Student: The target is a LytTR family transcriptional regulator DNA-binding domain-containing protein from Aquirufa antheringensis, possibly just one domain of it: MFVKDGFLFNRMSLRIKINDILWIKGLGNYSILILKNGRTYTSSRTLKVFELLLKEHGFIRPSKFSLVNLAYVIMPSKTPVSILQLKPTLEKIPVSRRRHAEIANLLLQYNS

The starting binder is a 112-residue nanobody: EVQLVESGGGLVQAGGSLRLSCVASGILVELHPMAWYRQPPGNERDWVATIAGSQTLYADSVKGRFTVSRDNAKNTLYLQMNSLEPEDTATYYCWDVNNLIWGQGTLVTVSS

Structure prediction before any mutation:
Amino acid sequence: MFVKDGFLFNRMSLRIKINDILWIKGLGNYSILILKNGRTYTSSRTLKVFELLLKEHGFIRPSKFSLVNLAYVIMPSKTPVSILQLKPTLEKIPVSRRRHAEIANLLLQYNS
Amino acid sequence: EVQLVESGGGLVQAGGSLRLSCVASGILVELHPMAWYRQPPGNERDWVATIAGSQTLYADSVKGRFTVSRDNAKNTLYLQMNSLEPEDTATYYCWDVNNLIWGQGTLVTVSS
Repeated sequence: MFVKDGFLFNRMSLRIKINDILWIKGLGNYSILILKNGRTYTSSRTLKVFELLLKEHGFIRPSKFSLVNLAYVIMPSKTPVSILQLKPTLEKIPVSRRRHAEIANLLLQYNS
Repeated sequence: EVQLVESGGGLVQAGGSLRLSCVASGILVELHPMAWYRQPPGNERDWVATIAGSQTLYADSVKGRFTVSRDNAKNTLYLQMNSLEPEDTATYYCWDVNNLIWGQGTLVTVSS
């Protein structure tokens, strides 16, 4: 359930702040929220649901398997942008080939 | 099975130094992004430092005081902590970013 600046997980006392989400990994019919503190939470919602919920919160979709918080993206130094690298973990998130141009444009808009 | 075992924690006075070790098995530390996190008493786990290939990255609160490194021959990750402050008191964990595997932690207590 989406609440001010975060998510409540179904009847749990857990609130996840949007700014704490590093990225969200899609695995078929469910998603894994990966937080900047290294904690993970599994959700029965699909990645598409999270993409819609986070539409205005600076998240981008580099592939059908990932939704990434732009606040944590290390600005790529080369084109085409085929990989996004995240701080603080330095993990690499692939960008699907058909999304290279769209992601490059979003990165330019975000940092301009 | 991947295992990470931290050691080197202890009690130290403010201004002192400690070197933490994380011995890995089941993975090669040079092939995976590896990170140090810490959990202060009563607080959430926070990122400290990451090493991936030749790249290193540090939290602002430790930059200039802490150094992450590895010894590939011993399959061991290190955290050299200098100029320790009471605010550095925490349980320190190493983390394999790709496999989402944590060690058991080692306690560092910095007394004033």

How does it sit on the target?

Tutor: The prediction finds no dependable placement for it. Every structure and outcome here is a computed estimate, not a measurement. Numbering runs sequentially along each chain, without an antibody scheme. Mutations are always in the binder, and each variant is compared with the template, the best design so far.

Student: With L57D in CDR2 and V97H in CDR3, does the variant still hold onto the target as well as before?

Tutor: No, it is predicted to hold on less well. Two hydrophobic side chains become polar, but neither design docks reliably, so contacts cannot explain the decline or assign it to either mutation.

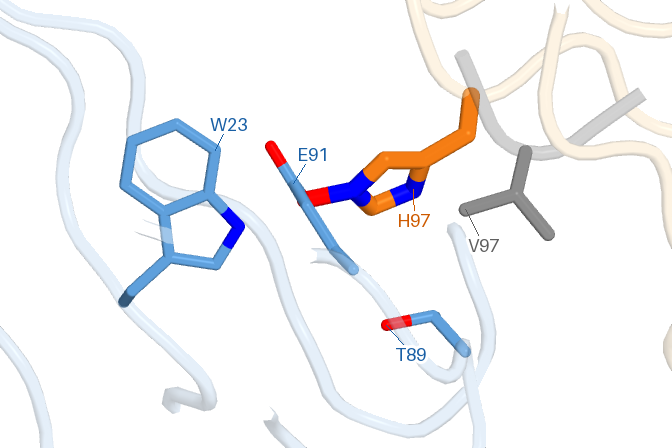
V97H near target W23, T89 and E91, with the old side chain gray, the new one orange and target residues blue. Here and below, any dashes link polar atoms that lie close in one sampled model; the description keeps to bonds found in a majority of the models.

Student: With L57A alone, does the binder become less sticky?

Tutor: Yes, less sticky in the prediction. Alanine removes most of the leucine's hydrophobic surface, which may matter, though the placement is too uncertain to name a lost contact.

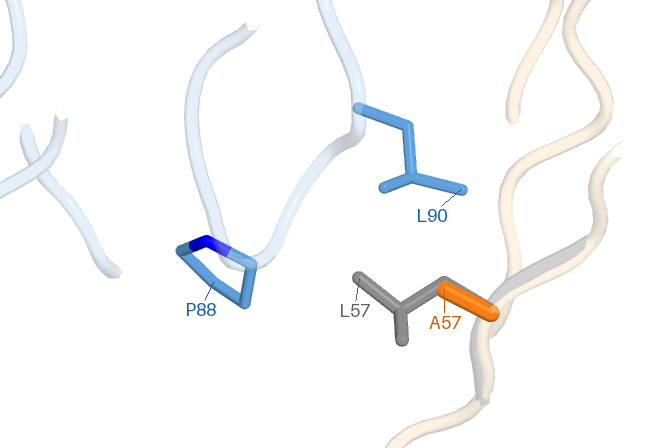
L57A near target P88 and L90, with the old binder laid onto the new pose.

Student: Do T50I and L57I together, both in CDR2, compromise binding relative to the template?

Tutor: Yes, they are expected to compromise it. Position 50 loses its hydroxyl and grows, while position 57 now branches closer to the backbone. With the docking still unresolved, neither can be singled out.

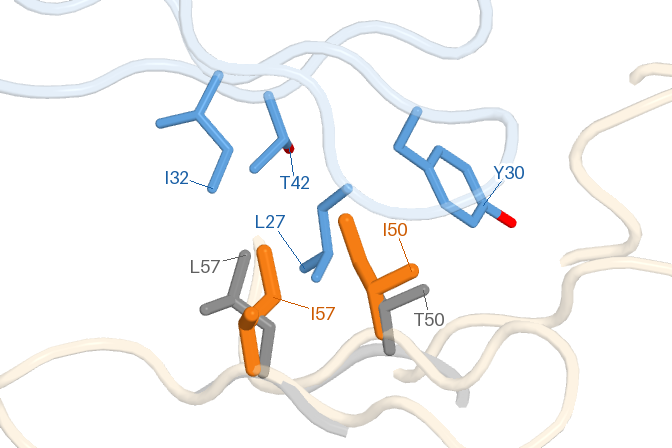
T50I and L57I with target L27, Y30, I32 and T42, the old binder laid onto the new pose.

Student: Is binding lost with L100I, in CDR3?

Tutor: Yes, predicted binding declines. Isoleucine matches leucine in size but differs in shape. There are no trustworthy contacts to show why that matters.

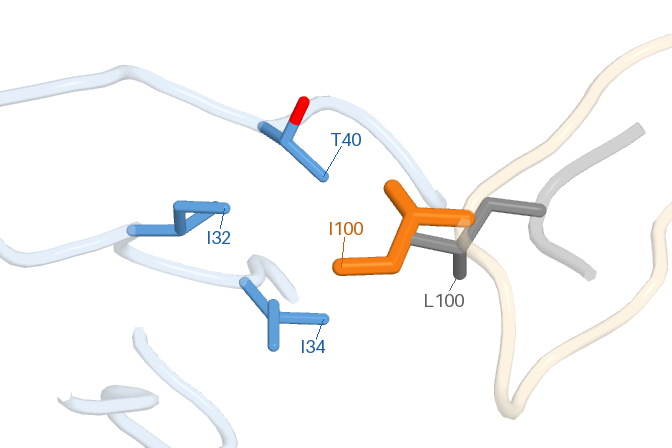
L100I near target I32, I34 and T40.

Student: Suppose I say L100V would impair recognition of the target. True?

Tutor: True, modelled recognition is impaired. Valine, like isoleucine, branches at its first side-chain carbon, so that shape may suit position 100 poorly. This is only an inference, as the binder still has no settled position.

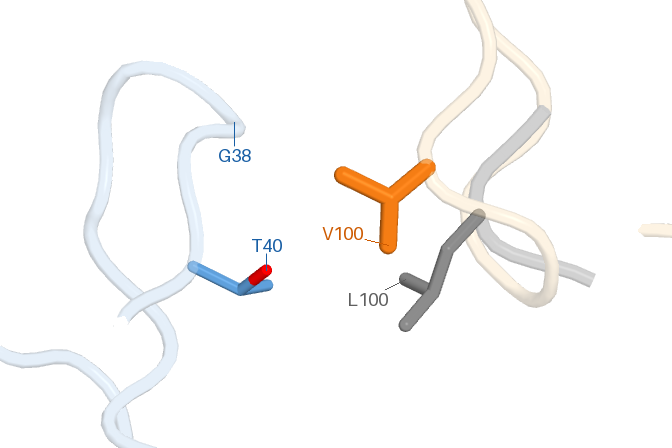
L100V near target G38 and T40.

Student: Does the N99D variant, also in CDR3, hold on as well as the template?

Tutor: Yes, about as well, by the prediction. It adds a negative charge with little change in shape, and the docking remains uncertain. The starting design stays the template.

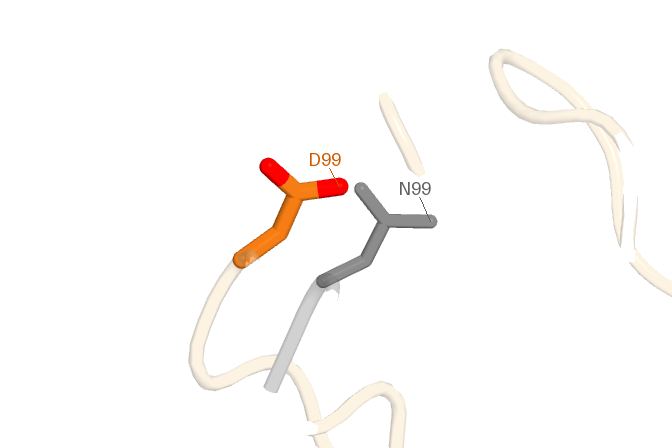
N99D, with no target residue close enough to be drawn.

Student: Does T50S make the binder less sticky?

Tutor: No, it is predicted to become stickier, and it now docks in a well-defined way. Binder S50 hydrogen-bonds to the backbone of target P88 and rests against T89 and L90. Serine keeps threonine's hydroxyl without its methyl group, which plausibly lets it approach this target loop more easily. T50S joins the template.

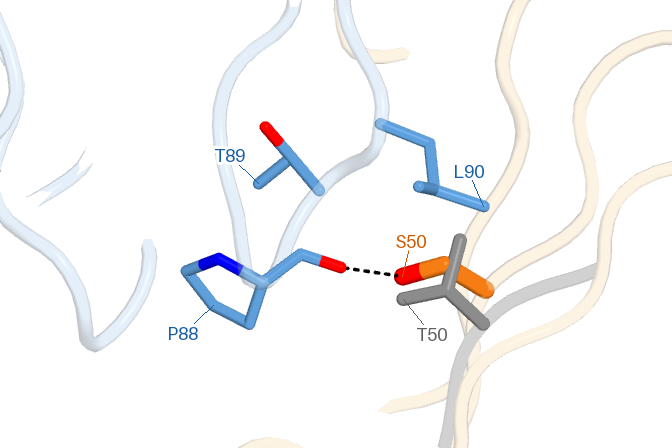
T50S near target P88, T89 and L90.

Student: Does S50L compromise binding?

Tutor: Yes, severely, according to the prediction, and the defined placement disappears. Leucine has no hydroxyl to offer the backbone of target P88, and it is probably too bulky for the space serine occupies beside T89 and L90.

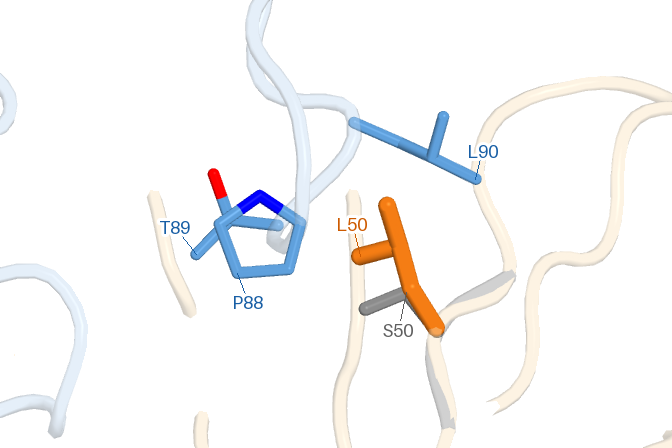
S50L near target P88, T89 and L90, with the variant laid onto the earlier design's pose.

Student: Is binding lost with S50G and L100I together?

Tutor: Yes, predicted binding falls sharply, and the docking becomes unreliable. In the template, binder S50 bonds to the target's P88 backbone, while binder L100 lies against target I32 and I34. Glycine removes the hydroxyl and isoleucine reshapes a hydrophobic contact, so either or both could be responsible.

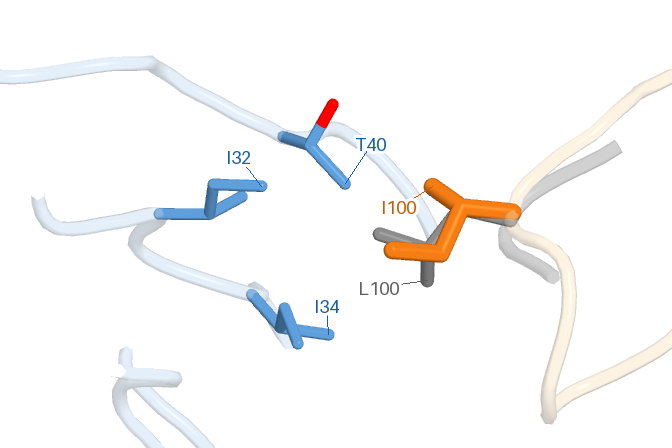
L100I near target I32, I34 and T40, with the variant laid onto the earlier design's pose.

Student: Would it be true to say L57F impairs recognition?

Tutor: True, computed recognition is badly impaired. Binder L57 nestles against target P88 and L90, whereas the phenylalanine variant finds no convincing placement. Both side chains are hydrophobic, so the larger, rigid ring probably fits this surface poorly.

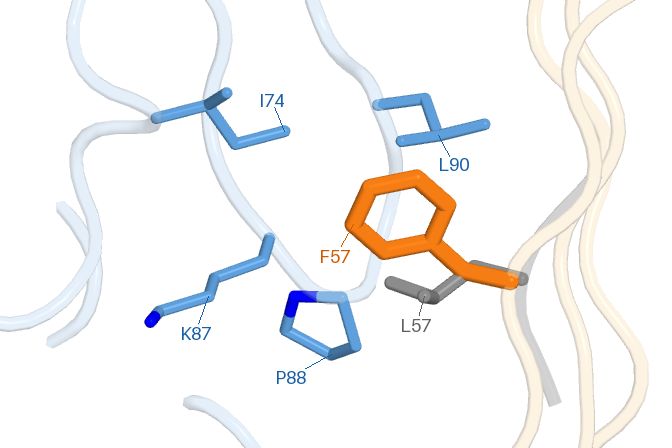
L57F near target I74, K87, P88 and L90.

Student: With A52N in CDR2, does the binder hold on as well as before?

Tutor: Yes, and it is predicted to hold even better. Alanine only leans on target L90; asparagine keeps that contact and adds a hydrogen bond to the L90 backbone. Binder P33 loses its own contact with L90, but the new bond appears to outweigh that. A52N is carried forward alongside T50S.

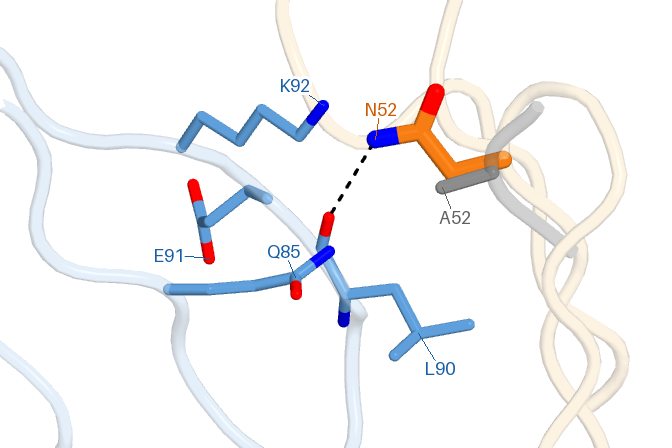
A52N near target Q85, L90, E91 and K92.

Student: Does L100Y leave the binder less sticky?

Tutor: Yes, less sticky in the model. In this comparison, leucine and tyrosine both touch target I34 and T40, so the contacts alone don't explain it. Given the isoleucine and valine results, this patch seems to prefer leucine's particular shape.

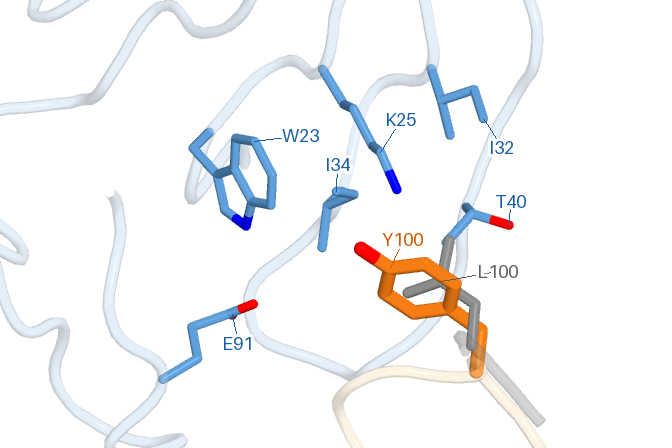
L100Y near target W23, K25, I32, I34, T40 and E91.

Student: Do N98A and N99D together, in CDR3, compromise binding?

Tutor: No, they bring a large predicted improvement. Binder position 98 only grazes target K25 and E91 before and after, and position 99 has no consistent partner, so contacts don't account for the gain. N99D alone made little difference earlier, but that template had no settled placement and N98A is untested alone, so the credit stays with the pair. Both enter the template.

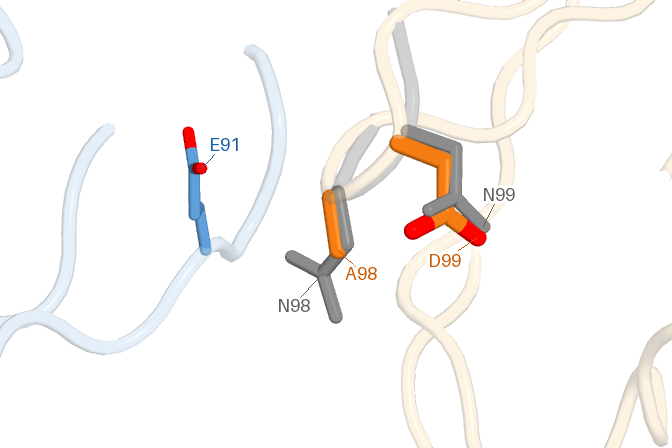
N98A and N99D near target E91.

Student: Is binding lost with P33D, in CDR1, combined with L57A?

Tutor: Yes, predicted binding drops steeply, and no dependable placement remains. In the template, binder P33 touches target E91, and binder L57 covers target K87, P88 and L90. Aspartate could repel E91, while alanine gives up hydrophobic surface. L57A was unfavorable alone earlier, but the share due to each is unknown here.

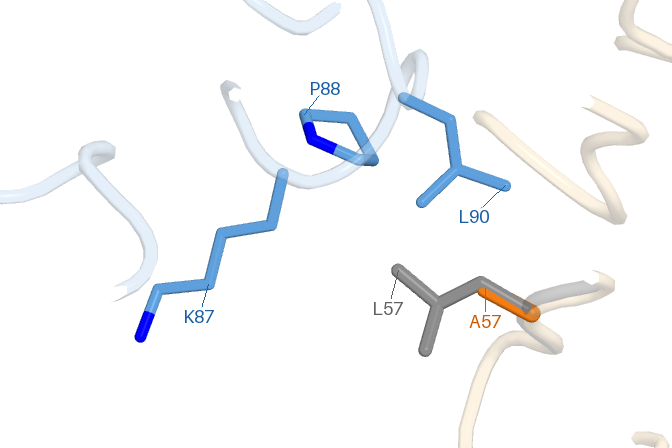
L57A near target K87, P88 and L90, with the variant laid onto the earlier design's pose.

Student: V29I, in CDR1, would impair recognition. True?

Tutor: Not true; predicted recognition stays about steady. Neither valine nor isoleucine makes lasting contact with the target, so the extra carbon probably has little to affect. The template keeps V29.

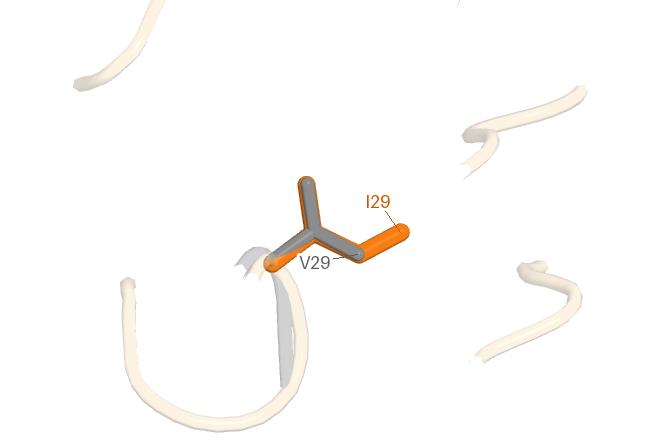
V29I, with no target residue close enough to be drawn.

Student: Does the V97I variant still hold on as well?

Tutor: No, it is expected to hold on far less well. Both side chains press against target T89 and E91, so no change of partner explains the drop. The same substitution was tolerated at position 29, away from the target; here the extra carbon may crowd a close fit.

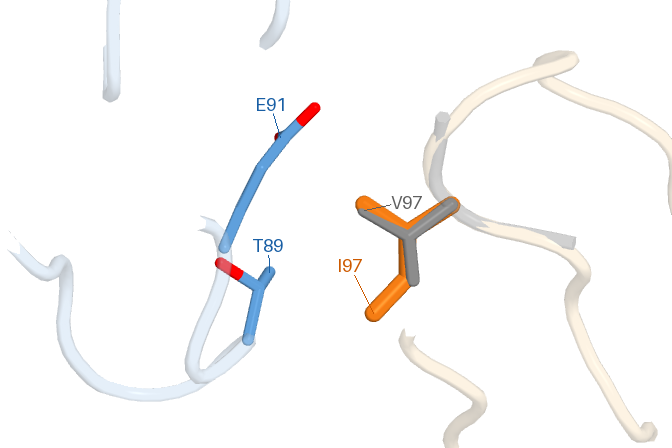
V97I near target T89 and E91.

Student: Does going back with S50T make the binder less sticky?

Tutor: Yes, predicted stickiness falls. Threonine keeps the hydrogen bond to the target's P88 backbone and the contacts with T89 and L90, but binder P33 no longer touches target E91. The added methyl may shift the binder a little, so a hydroxyl alone doesn't seem sufficient.

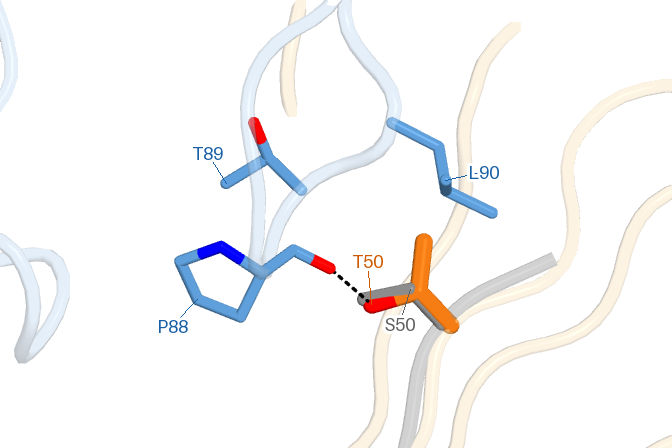
S50T near target P88, T89 and L90.

Student: Does T56K, in CDR2, compromise binding?

Tutor: No, it roughly matches the template in the prediction. Threonine and lysine both just brush target L90, and the new charge finds no partner. Binder L100 loses its contact with target I32, at no evident cost. The template keeps T56.

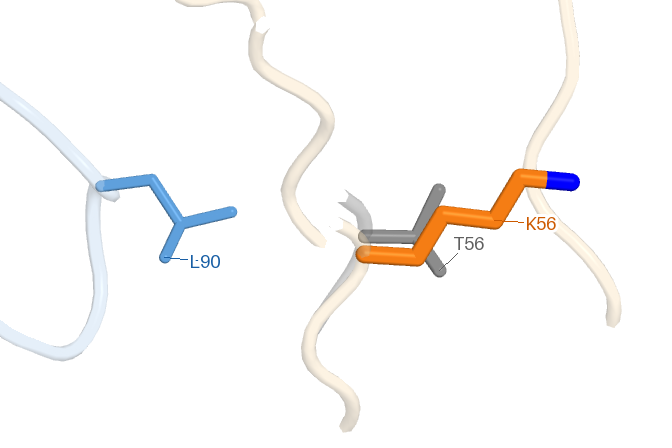
T56K near target L90.

Student: Is binding lost when S50T is paired with Q55E, in CDR2?

Tutor: Yes, modelled binding declines. Position 50 keeps its contacts with target P88, T89 and L90. Binder E55 preserves glutamine's hydrogen bond to target Q85 and adds a salt bridge with target K92. S50T is unfavorable by itself and may be the cause again; the salt bridge doesn't rescue the pair, and the effect of Q55E alone is unknown.

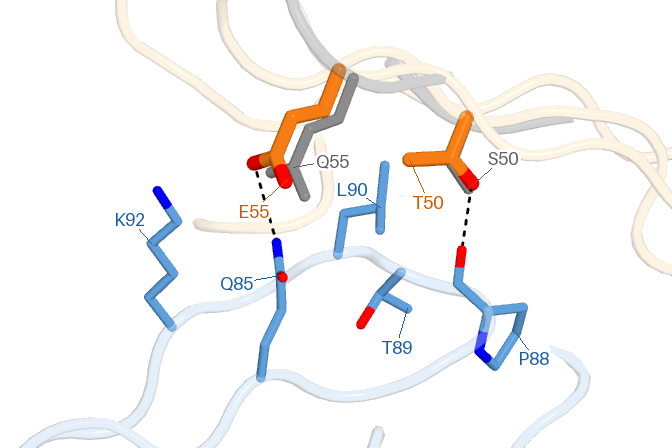
S50T and Q55E near target Q85, P88, T89, L90 and K92.

Student: Which design comes out best overall?

Tutor: The one carrying T50S, A52N, N98A and N99D. It is predicted to bind far better than the start, with a well-defined interface: EVQLVESGGGLVQAGGSLRLSCVASGILVELHPMAWYRQPPGNERDWVASINGSQTLYADSVKGRFTVSRDNAKNTLYLQMNSLEPEDTATYYCWDVADLIWGQGTLVTVSS

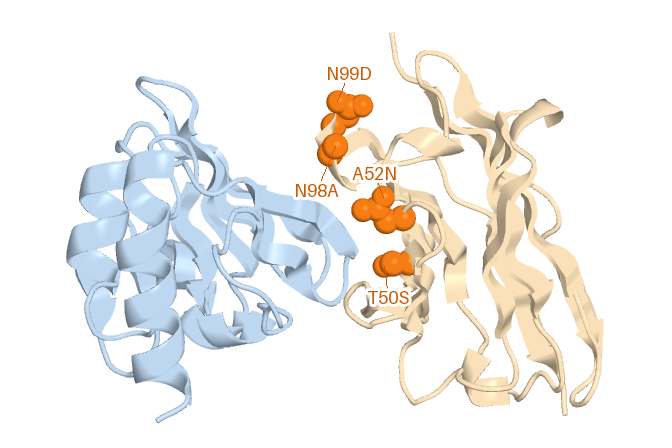
The whole final complex, with the target pale blue, the binder pale orange and side chains that differ from the start as orange spheres.

Student: So what does this target want from a binder?

Tutor: The predictions favor a close fit along two stretches. The first, target Q85 to E91, is met largely by CDR2. Binder position 50 does best with serine's small hydroxyl and position 52 with asparagine, each bonding to target backbone, at P88 and L90 respectively. Position 57 favors leucine, over target K87, P88 and L90, and position 97 favors valine, against T89 and E91. Binder Q55 bonds to target Q85, while binder W47 and P33 rest on target P88 and E91 respectively.

The second stretch runs from target I32 to T40. Binder position 100 favors leucine, against I32, I34 and T40. Binder Y37 bonds to the target's K36 backbone and touches N37, and binder W95 and W102 lie over target G38, though these aromatic residues are never varied. Alanine and aspartate at binder positions 98 and 99 are favored as a pair, despite hardly any contact.

The predictions argue against anything larger than serine at binder position 50, alanine or phenylalanine at 57, isoleucine at 97, and isoleucine, valine or tyrosine at 100. Peripheral positions 29 and 56 tolerate the mutations tried, but at the heart of this interface, even one extra carbon can reduce predicted binding.